# A nanobody against a resolvase: helix face and adjoining loop

An aspartate stood out on one helix of the target, a negative charge right beside small hydrophobic side chains. The target was a resolvase/recombinase from Enterobacterales, possibly just one domain of it, and the binder was a 118-residue nanobody.

Target sequence: MALLGYARVSTSQQKLDIQIASLKQAGVREDRIFTDKMTGKTDDREGLKKLLARAERDDTIICTKMDRLGRNTADMIKIVDNCYKKGIPLRFLDNHLSTEGIAESI

Starting nanobody: EVQLQESGGGLVQAGGSLRLSCAASGSISGYDIMGWYRQAPGKQREVVAVIKSDGITDYVDSVKGRFTISRDNAKNTVYLQMNSLKPEDTAVYYCNVIRLRGFVRREWGKGTLVTVSS

Numbering runs sequentially along each chain and follows no antibody scheme. Every structure and binding outcome here was computed, and none was measured.

The aspartate was the target's D81. At the start, the nanobody's framework and CDR2 lay against its helix, from T73 to K85, while CDR3 ran alongside the target's strand and loop from L97 to S105, pairing backbone with backbone. A script chose the mutations, each time altering the best design so far.

## 1. Positions 102 and 103

The first mutant changed G to Y at position 102 and F to V at position 103, both in CDR3. The glycine had shared a backbone hydrogen bond with the target's S98, and the phenylalanine had rested on the target's S98 and E100.

It ranked worse than the start and could not be placed reliably. Valine offers less surface than an aromatic ring, but either mutation could have been responsible.

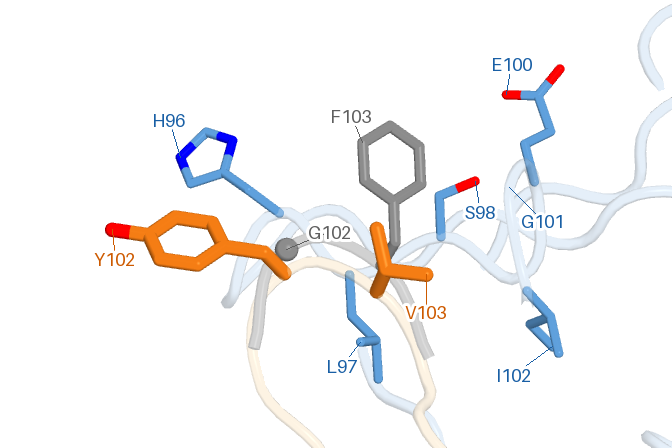
G to Y at position 102 and F to V at position 103 near the target's H96 to S98 and E100 to I102, with old side chains gray, new ones orange and target residues blue. Each close-up shows one of several predicted models, with close polar atoms joined by dashes; the discussion ignores those that don't recur across predictions.

## 2. Positions 104 and 106

Next came V to I at position 104 and R to L at position 106. The valine had touched the target's L97, T99 and I102, and the arginine had formed salt bridges with its D81 and E104. Both had also bonded to the target's backbone.

The pair was predicted to diminish binding, and no dependable complex emerged. Leucine cannot give a carboxylate a polar partner, which may have mattered, though isoleucine could also have fitted poorly.

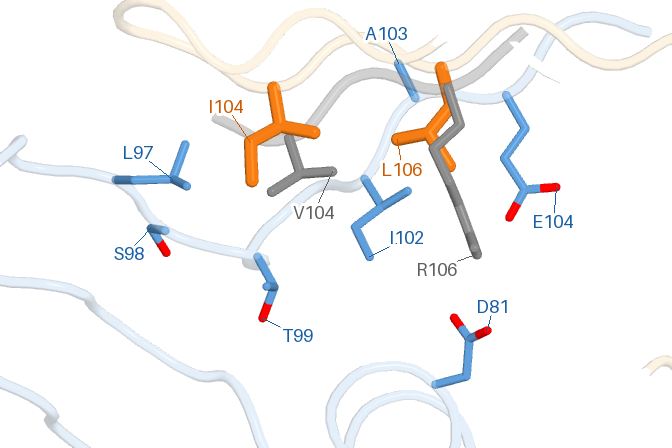
V to I at position 104 and R to L at position 106, laid onto the earlier pose, with the target's D81, L97, T99, I102 and E104.

## 3. Positions 102 and 106

This mutant combined G to L at position 102 with R to H at position 106, replacing the glycine paired with the target's S98 and the arginine bridging its D81 and E104.

It was inferior by the score, with an uncertain placement. Histidine is short and mostly uncharged, so it may have failed to reach D81; the leucine's part was unknown.

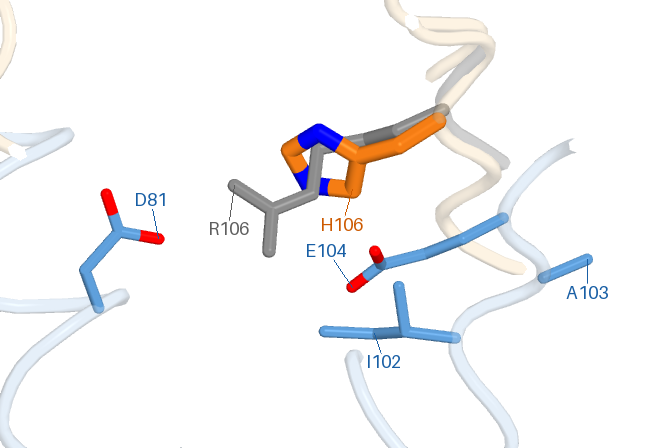
R to H at position 106, laid onto the earlier pose, near the target's D81, I102, A103 and E104.

## 4. Positions 102 and 105

The mutations were G to R at position 102 and R to Y at position 105. The glycine had bonded to the backbone of the target's S98, and the old arginine had leaned on the target's A103.

The mutant ranked better and became the best design so far. Both new residues simply kept their predecessors' contacts, which left the gain unexplained.

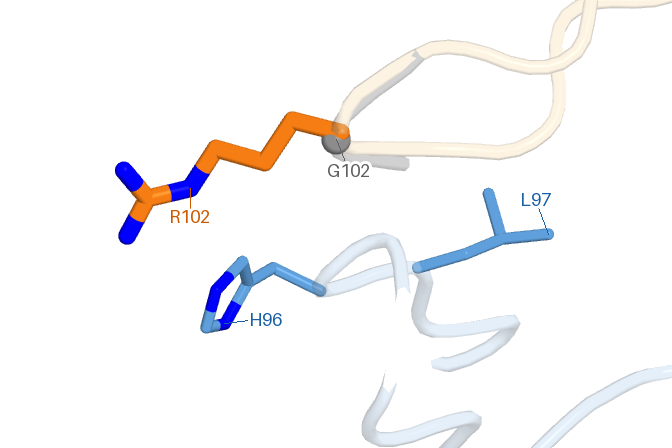
G to R at position 102 beside the target's H96 and L97.

## 5. Positions 52 and 105

K to G at position 52, in CDR2, accompanied Y to Q at position 105. The lysine had lain against the target's T73, and the tyrosine against its A103.

Predicted binding fell sharply, and the model settled on no clear arrangement. Glycine removed a whole side chain and may have loosened CDR2, but its effect could not be separated from the glutamine's.

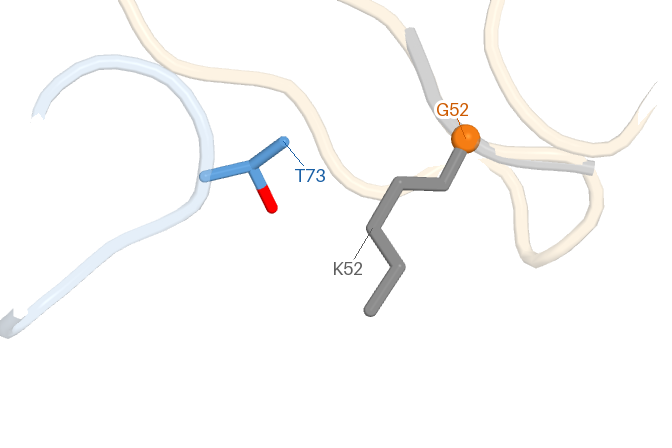
K to G at position 52, laid onto the earlier pose, with the target's T73.

## 6. Positions 59, 100 and 104

Here the changes were Y to R at position 59, L to N at position 100 and V to A at position 104. The tyrosine had only grazed the target's A74. The leucine had covered the target's M66 and L97, and the valine its L97, T99 and I102.

This mutant ranked worse and lacked a trustworthy pose. Asparagine and alanine both withdrew nonpolar surface from a hydrophobic patch, a plausible cause.

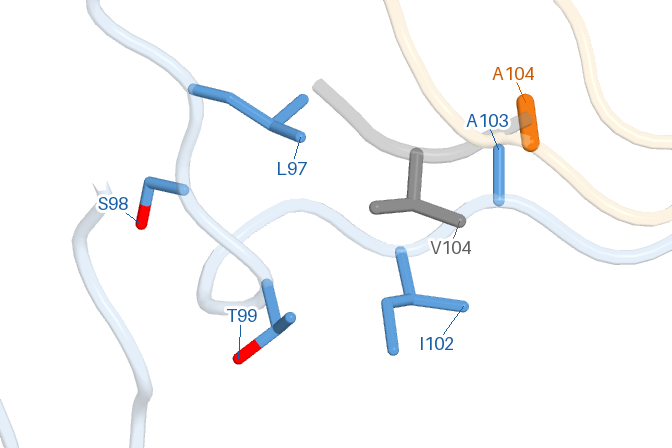
V to A at position 104, laid onto the earlier pose, among the target's L97, S98, T99, I102 and A103.

## 7. Position 107

A lone mutation, E to T at position 107, replaced a glutamate that had hydrogen-bonded to the target's S105.

It was predicted to boost binding greatly and was carried forward. Threonine kept the bond while its neighbours adjusted: the binder's V104 gained a backbone bond to the target's G101 but left L97 and T99. The binder's F103 gained contact with the target's E100, and its V47 with A74. Threonine favours extended backbones and may have steadied CDR3, and shedding a negative charge near the target's E104 may also have helped.

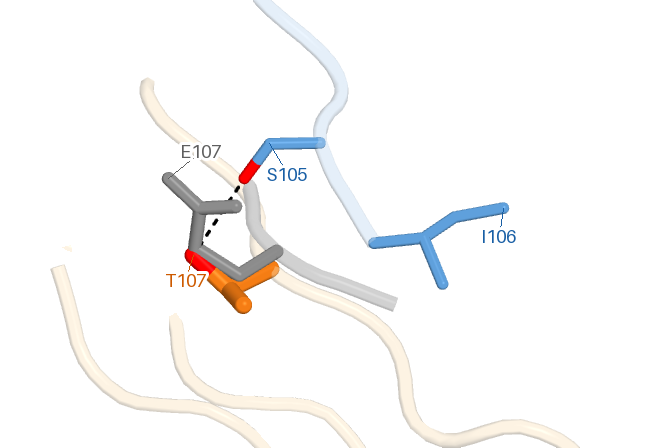
E to T at position 107 next to the target's S105 and I106.

## 8. Positions 103 and 106

F to L at position 103 was paired with R to Y at position 106. The phenylalanine had lain across the target's S98, E100 and G101, and the arginine had held its D81 and E104.

The result was far inferior by the score, without a credible complex. Changing two well-connected CDR3 residues together may have unsettled the loop in this design, but neither could be blamed alone.

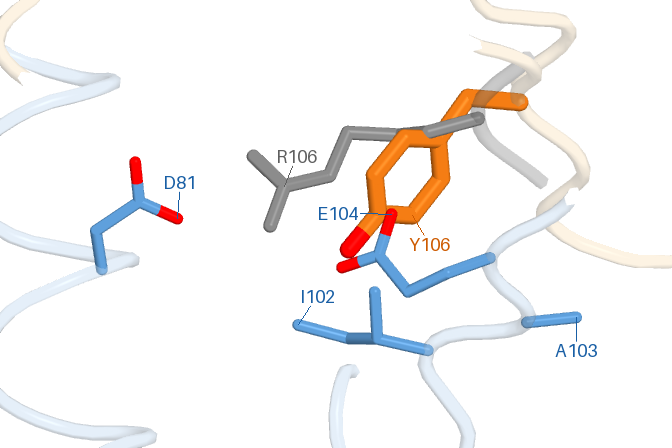
R to Y at position 106, laid onto the earlier pose, with the target's D81, I102, A103 and E104.

## 9. Positions 59 and 100

This mutant carried Y to R at position 59 and L to F at position 100. The tyrosine had skimmed the target's N72 and A74, and the leucine now touched its L97.

The ranking stayed about level, and neither mutation was kept. Arginine remained peripheral, while phenylalanine reached the target's M66 as well as L97. The patch apparently accepted a larger hydrophobic group without rewarding it.

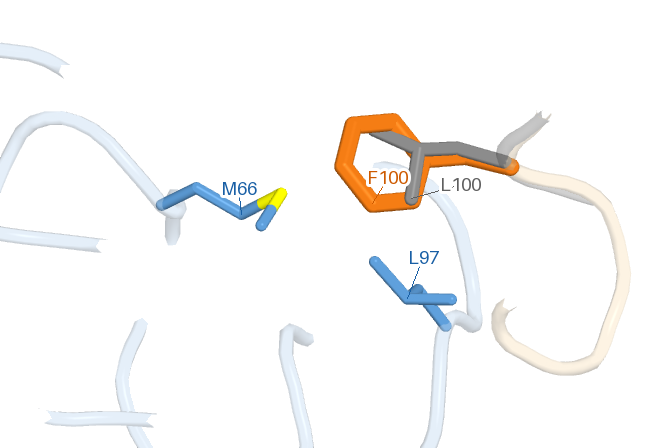
L to F at position 100 against the target's M66 and L97.

## 10. Position 103

F to L at position 103 was now tried alone, removing the ring that lay on the target's S98, E100 and G101.

It ranked worse. Leucine only brushed the target's V80, F92 and T99, and the binder's V104 lost its backbone bond to the target's G101. In this design, the flat ring probably helped keep the two loops aligned.

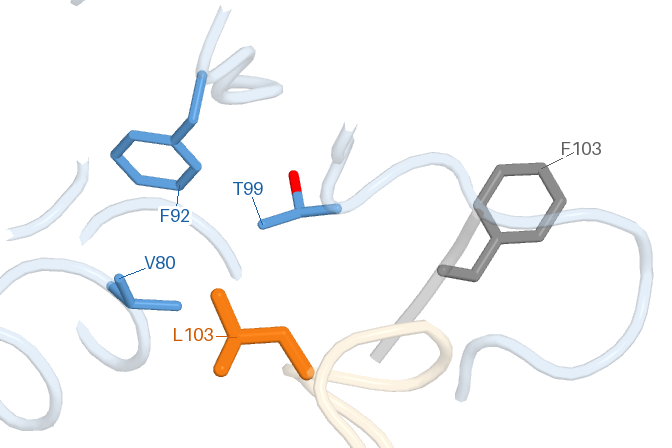
F to L at position 103, with the old binder laid onto the new pose, near the target's V80, F92 and T99.

## 11. Positions 50 and 101

V to L at position 50 came with R to S at position 101. The valine had touched the target's T73, and the arginine had made only glancing contact with its H96 and L97.

The mutant was predicted to diminish binding. Leucine spread onto the target's A74 and I77, and serine stayed marginal. The binder's I33 gained the target's I77, while its V47 lost K78. Extra bulk may have nudged the helix, though the contacts gave no clear explanation.

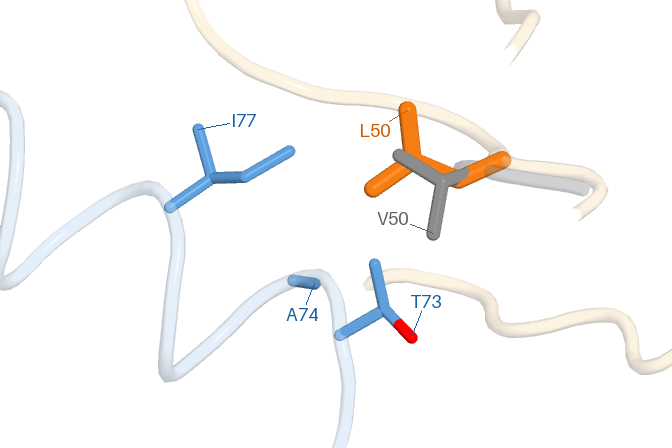
V to L at position 50 facing the target's T73, A74 and I77.

## 12. Positions 50 and 103

The mutations were V to Q at position 50 and F to S at position 103. The old residues had packed against the target's T73 and its S98, E100 and G101, respectively.

This mutant ranked far worse, and its placement was unresolved. Polar side chains had replaced nonpolar ones at both the helix and the loop, probably weakening the modelled packing.

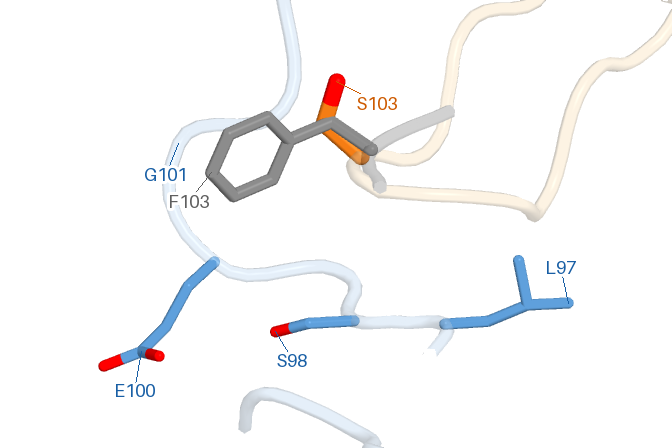
F to S at position 103 with the target's L97, S98, E100 and G101.

## 13. Positions 104, 105 and 106

Three neighbours changed: V to M at position 104, Y to R at position 105 and R to Y at position 106. The valine had touched the target's I102 and bonded to the backbone of G101 and A103. The tyrosine had rested on the target's A103, and the arginine had bridged its D81 and E104.

The mutant was superior by the score and became the best design so far. Methionine reached the target's M66, V80, T99 and I102, with backbone bonds to S98 and I102. The restored arginine scarcely met the target. The new tyrosine packed on the target's I102 and hydrogen-bonded to D81, as did the framework's Y37 to D81.

Deeper hydrophobic burial and new partners for D81 may have outweighed the lost salt bridges and the lost hydrogen bonds to the target's E104 and S105. Since tyrosine 106 had also appeared in the poorly ranked mutant 8, its value seemed to depend on its neighbours.

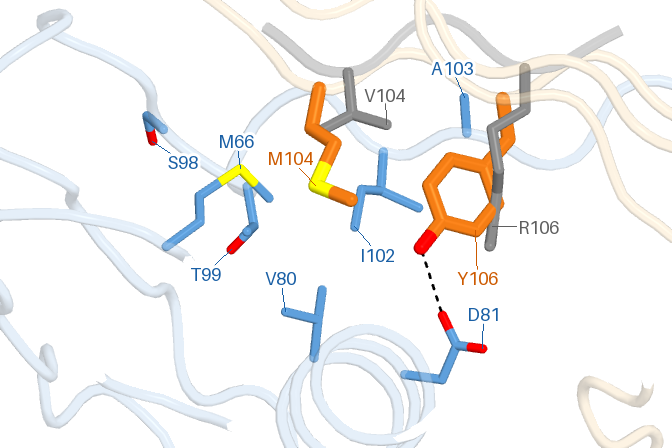
V to M at position 104 and R to Y at position 106 among the target's M66, V80, D81, T99 and I102.

## 14. Positions 59, 100 and 103

This mutant joined Y to D at position 59, L to M at position 100 and F to L at position 103. The tyrosine had grazed the target's N72 and A74, the leucine had covered its M66 and L97, and the phenylalanine its S98, E100 and G101.

Predicted binding was essentially unchanged, so the mutations were dropped. Aspartate stayed at the margin, methionine kept both contacts, and leucine held the target's E100 and G101. The binder's M104 may have made the ring at 103 less necessary than in mutant 10.

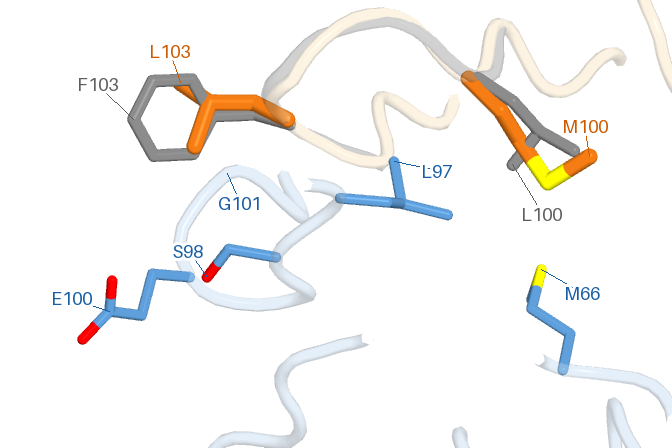
L to M at position 100 and F to L at position 103 with the target's M66, L97, S98, E100 and G101.

## 15. Positions 100 and 103

L to M at position 100 and F to L at position 103 were repeated with position 59 untouched, replacing the same contacts on the target's M66, L97, S98, E100 and G101.

Again the score was about even, and nothing was kept. Methionine preserved its packing, leucine touched only the target's G101, and the binder's I33 left the target's I77. Comparison with mutant 14 suggested that position 59 mattered little.

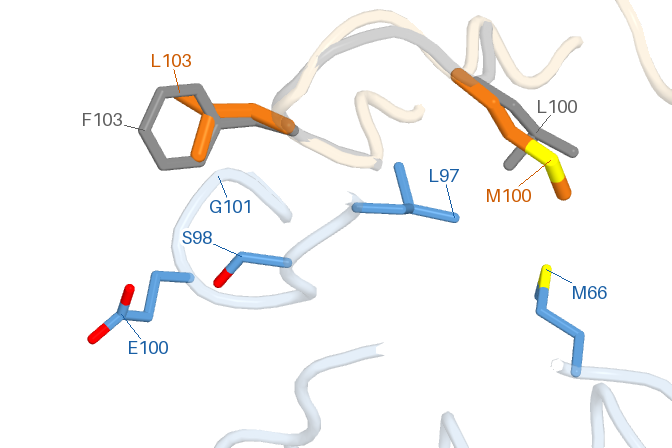
L to M at position 100 and F to L at position 103 beside the target's M66, L97, S98, E100 and G101.

## 16. Positions 58 and 102

D to F at position 58 was combined with R to N at position 102. The aspartate had packed on the target's N72 and T73, hydrogen-bonding to both the side chain and backbone of T73. The arginine had paired with the backbone of the target's S98.

The mutant ranked far worse, and the nanobody shifted. Phenylalanine touched the target's A74, asparagine bonded to the backbone of its F92, and the binder's Q44 lost its bond to the target's K85. An aspartate is well suited to capping the start of a helix, so its removal may have released an anchor, although the asparagine could have contributed.

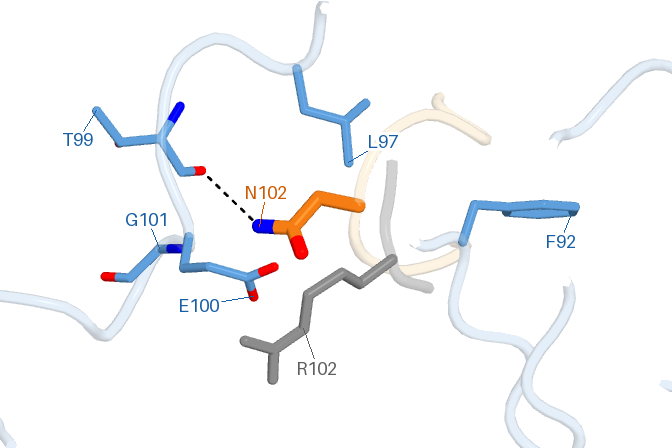
R to N at position 102, with the old binder laid onto the new pose, near the target's F92, L97, T99, E100 and G101.

## The best design and what the target wants

Mutant 13 was the best overall, ranking far better than the start with a confidently predicted interface. It retained R102, M104, Y106 and T107 as its differences from the starting nanobody.

Final nanobody: EVQLQESGGGLVQAGGSLRLSCAASGSISGYDIMGWYRQAPGKQREVVAVIKSDGITDYVDSVKGRFTISRDNAKNTVYLQMNSLKPEDTAVYYCNVIRLRRFMRYTWGKGTLVTVSS

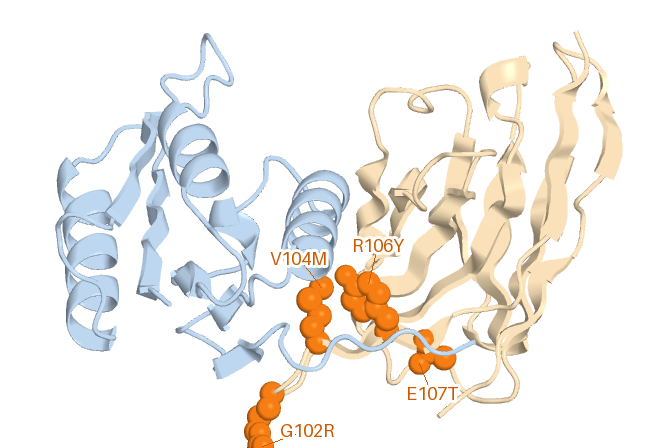
The final complex, with the target pale blue, the binder pale orange and side chains that differ from the start as orange spheres.

Along the target's helix, the predictions favored compact nonpolar residues at binder positions 33, 47 and 50, framed by polar contacts: the binder's D58 to the target's T73, Y37 to D81 and Q44 to K85. Most of these were never varied, and mutants altering position 50, 52 or 58 ranked worse, always alongside another mutation.

In CDR3, they favored backbone pairing with the target's S98 and I102, a hydrophobic residue at 100 over the target's M66 and L97, and phenylalanine at 103, where leucine was tolerated only in the later design. A long nonpolar methionine at 104 did well together with arginine at 105 and a tyrosine at 106 that could both pack and bond to the target's D81. Threonine at 107 gave the only gain traceable to one mutation, while arginine at 102 was part of a gain the contacts did not explain.

The predictions argued against small or polar residues at 100, 103 and 104, against stripping the target's T73 or D81 of polar partners, and against assuming that a CDR3 mutation will behave alike beside different neighbours.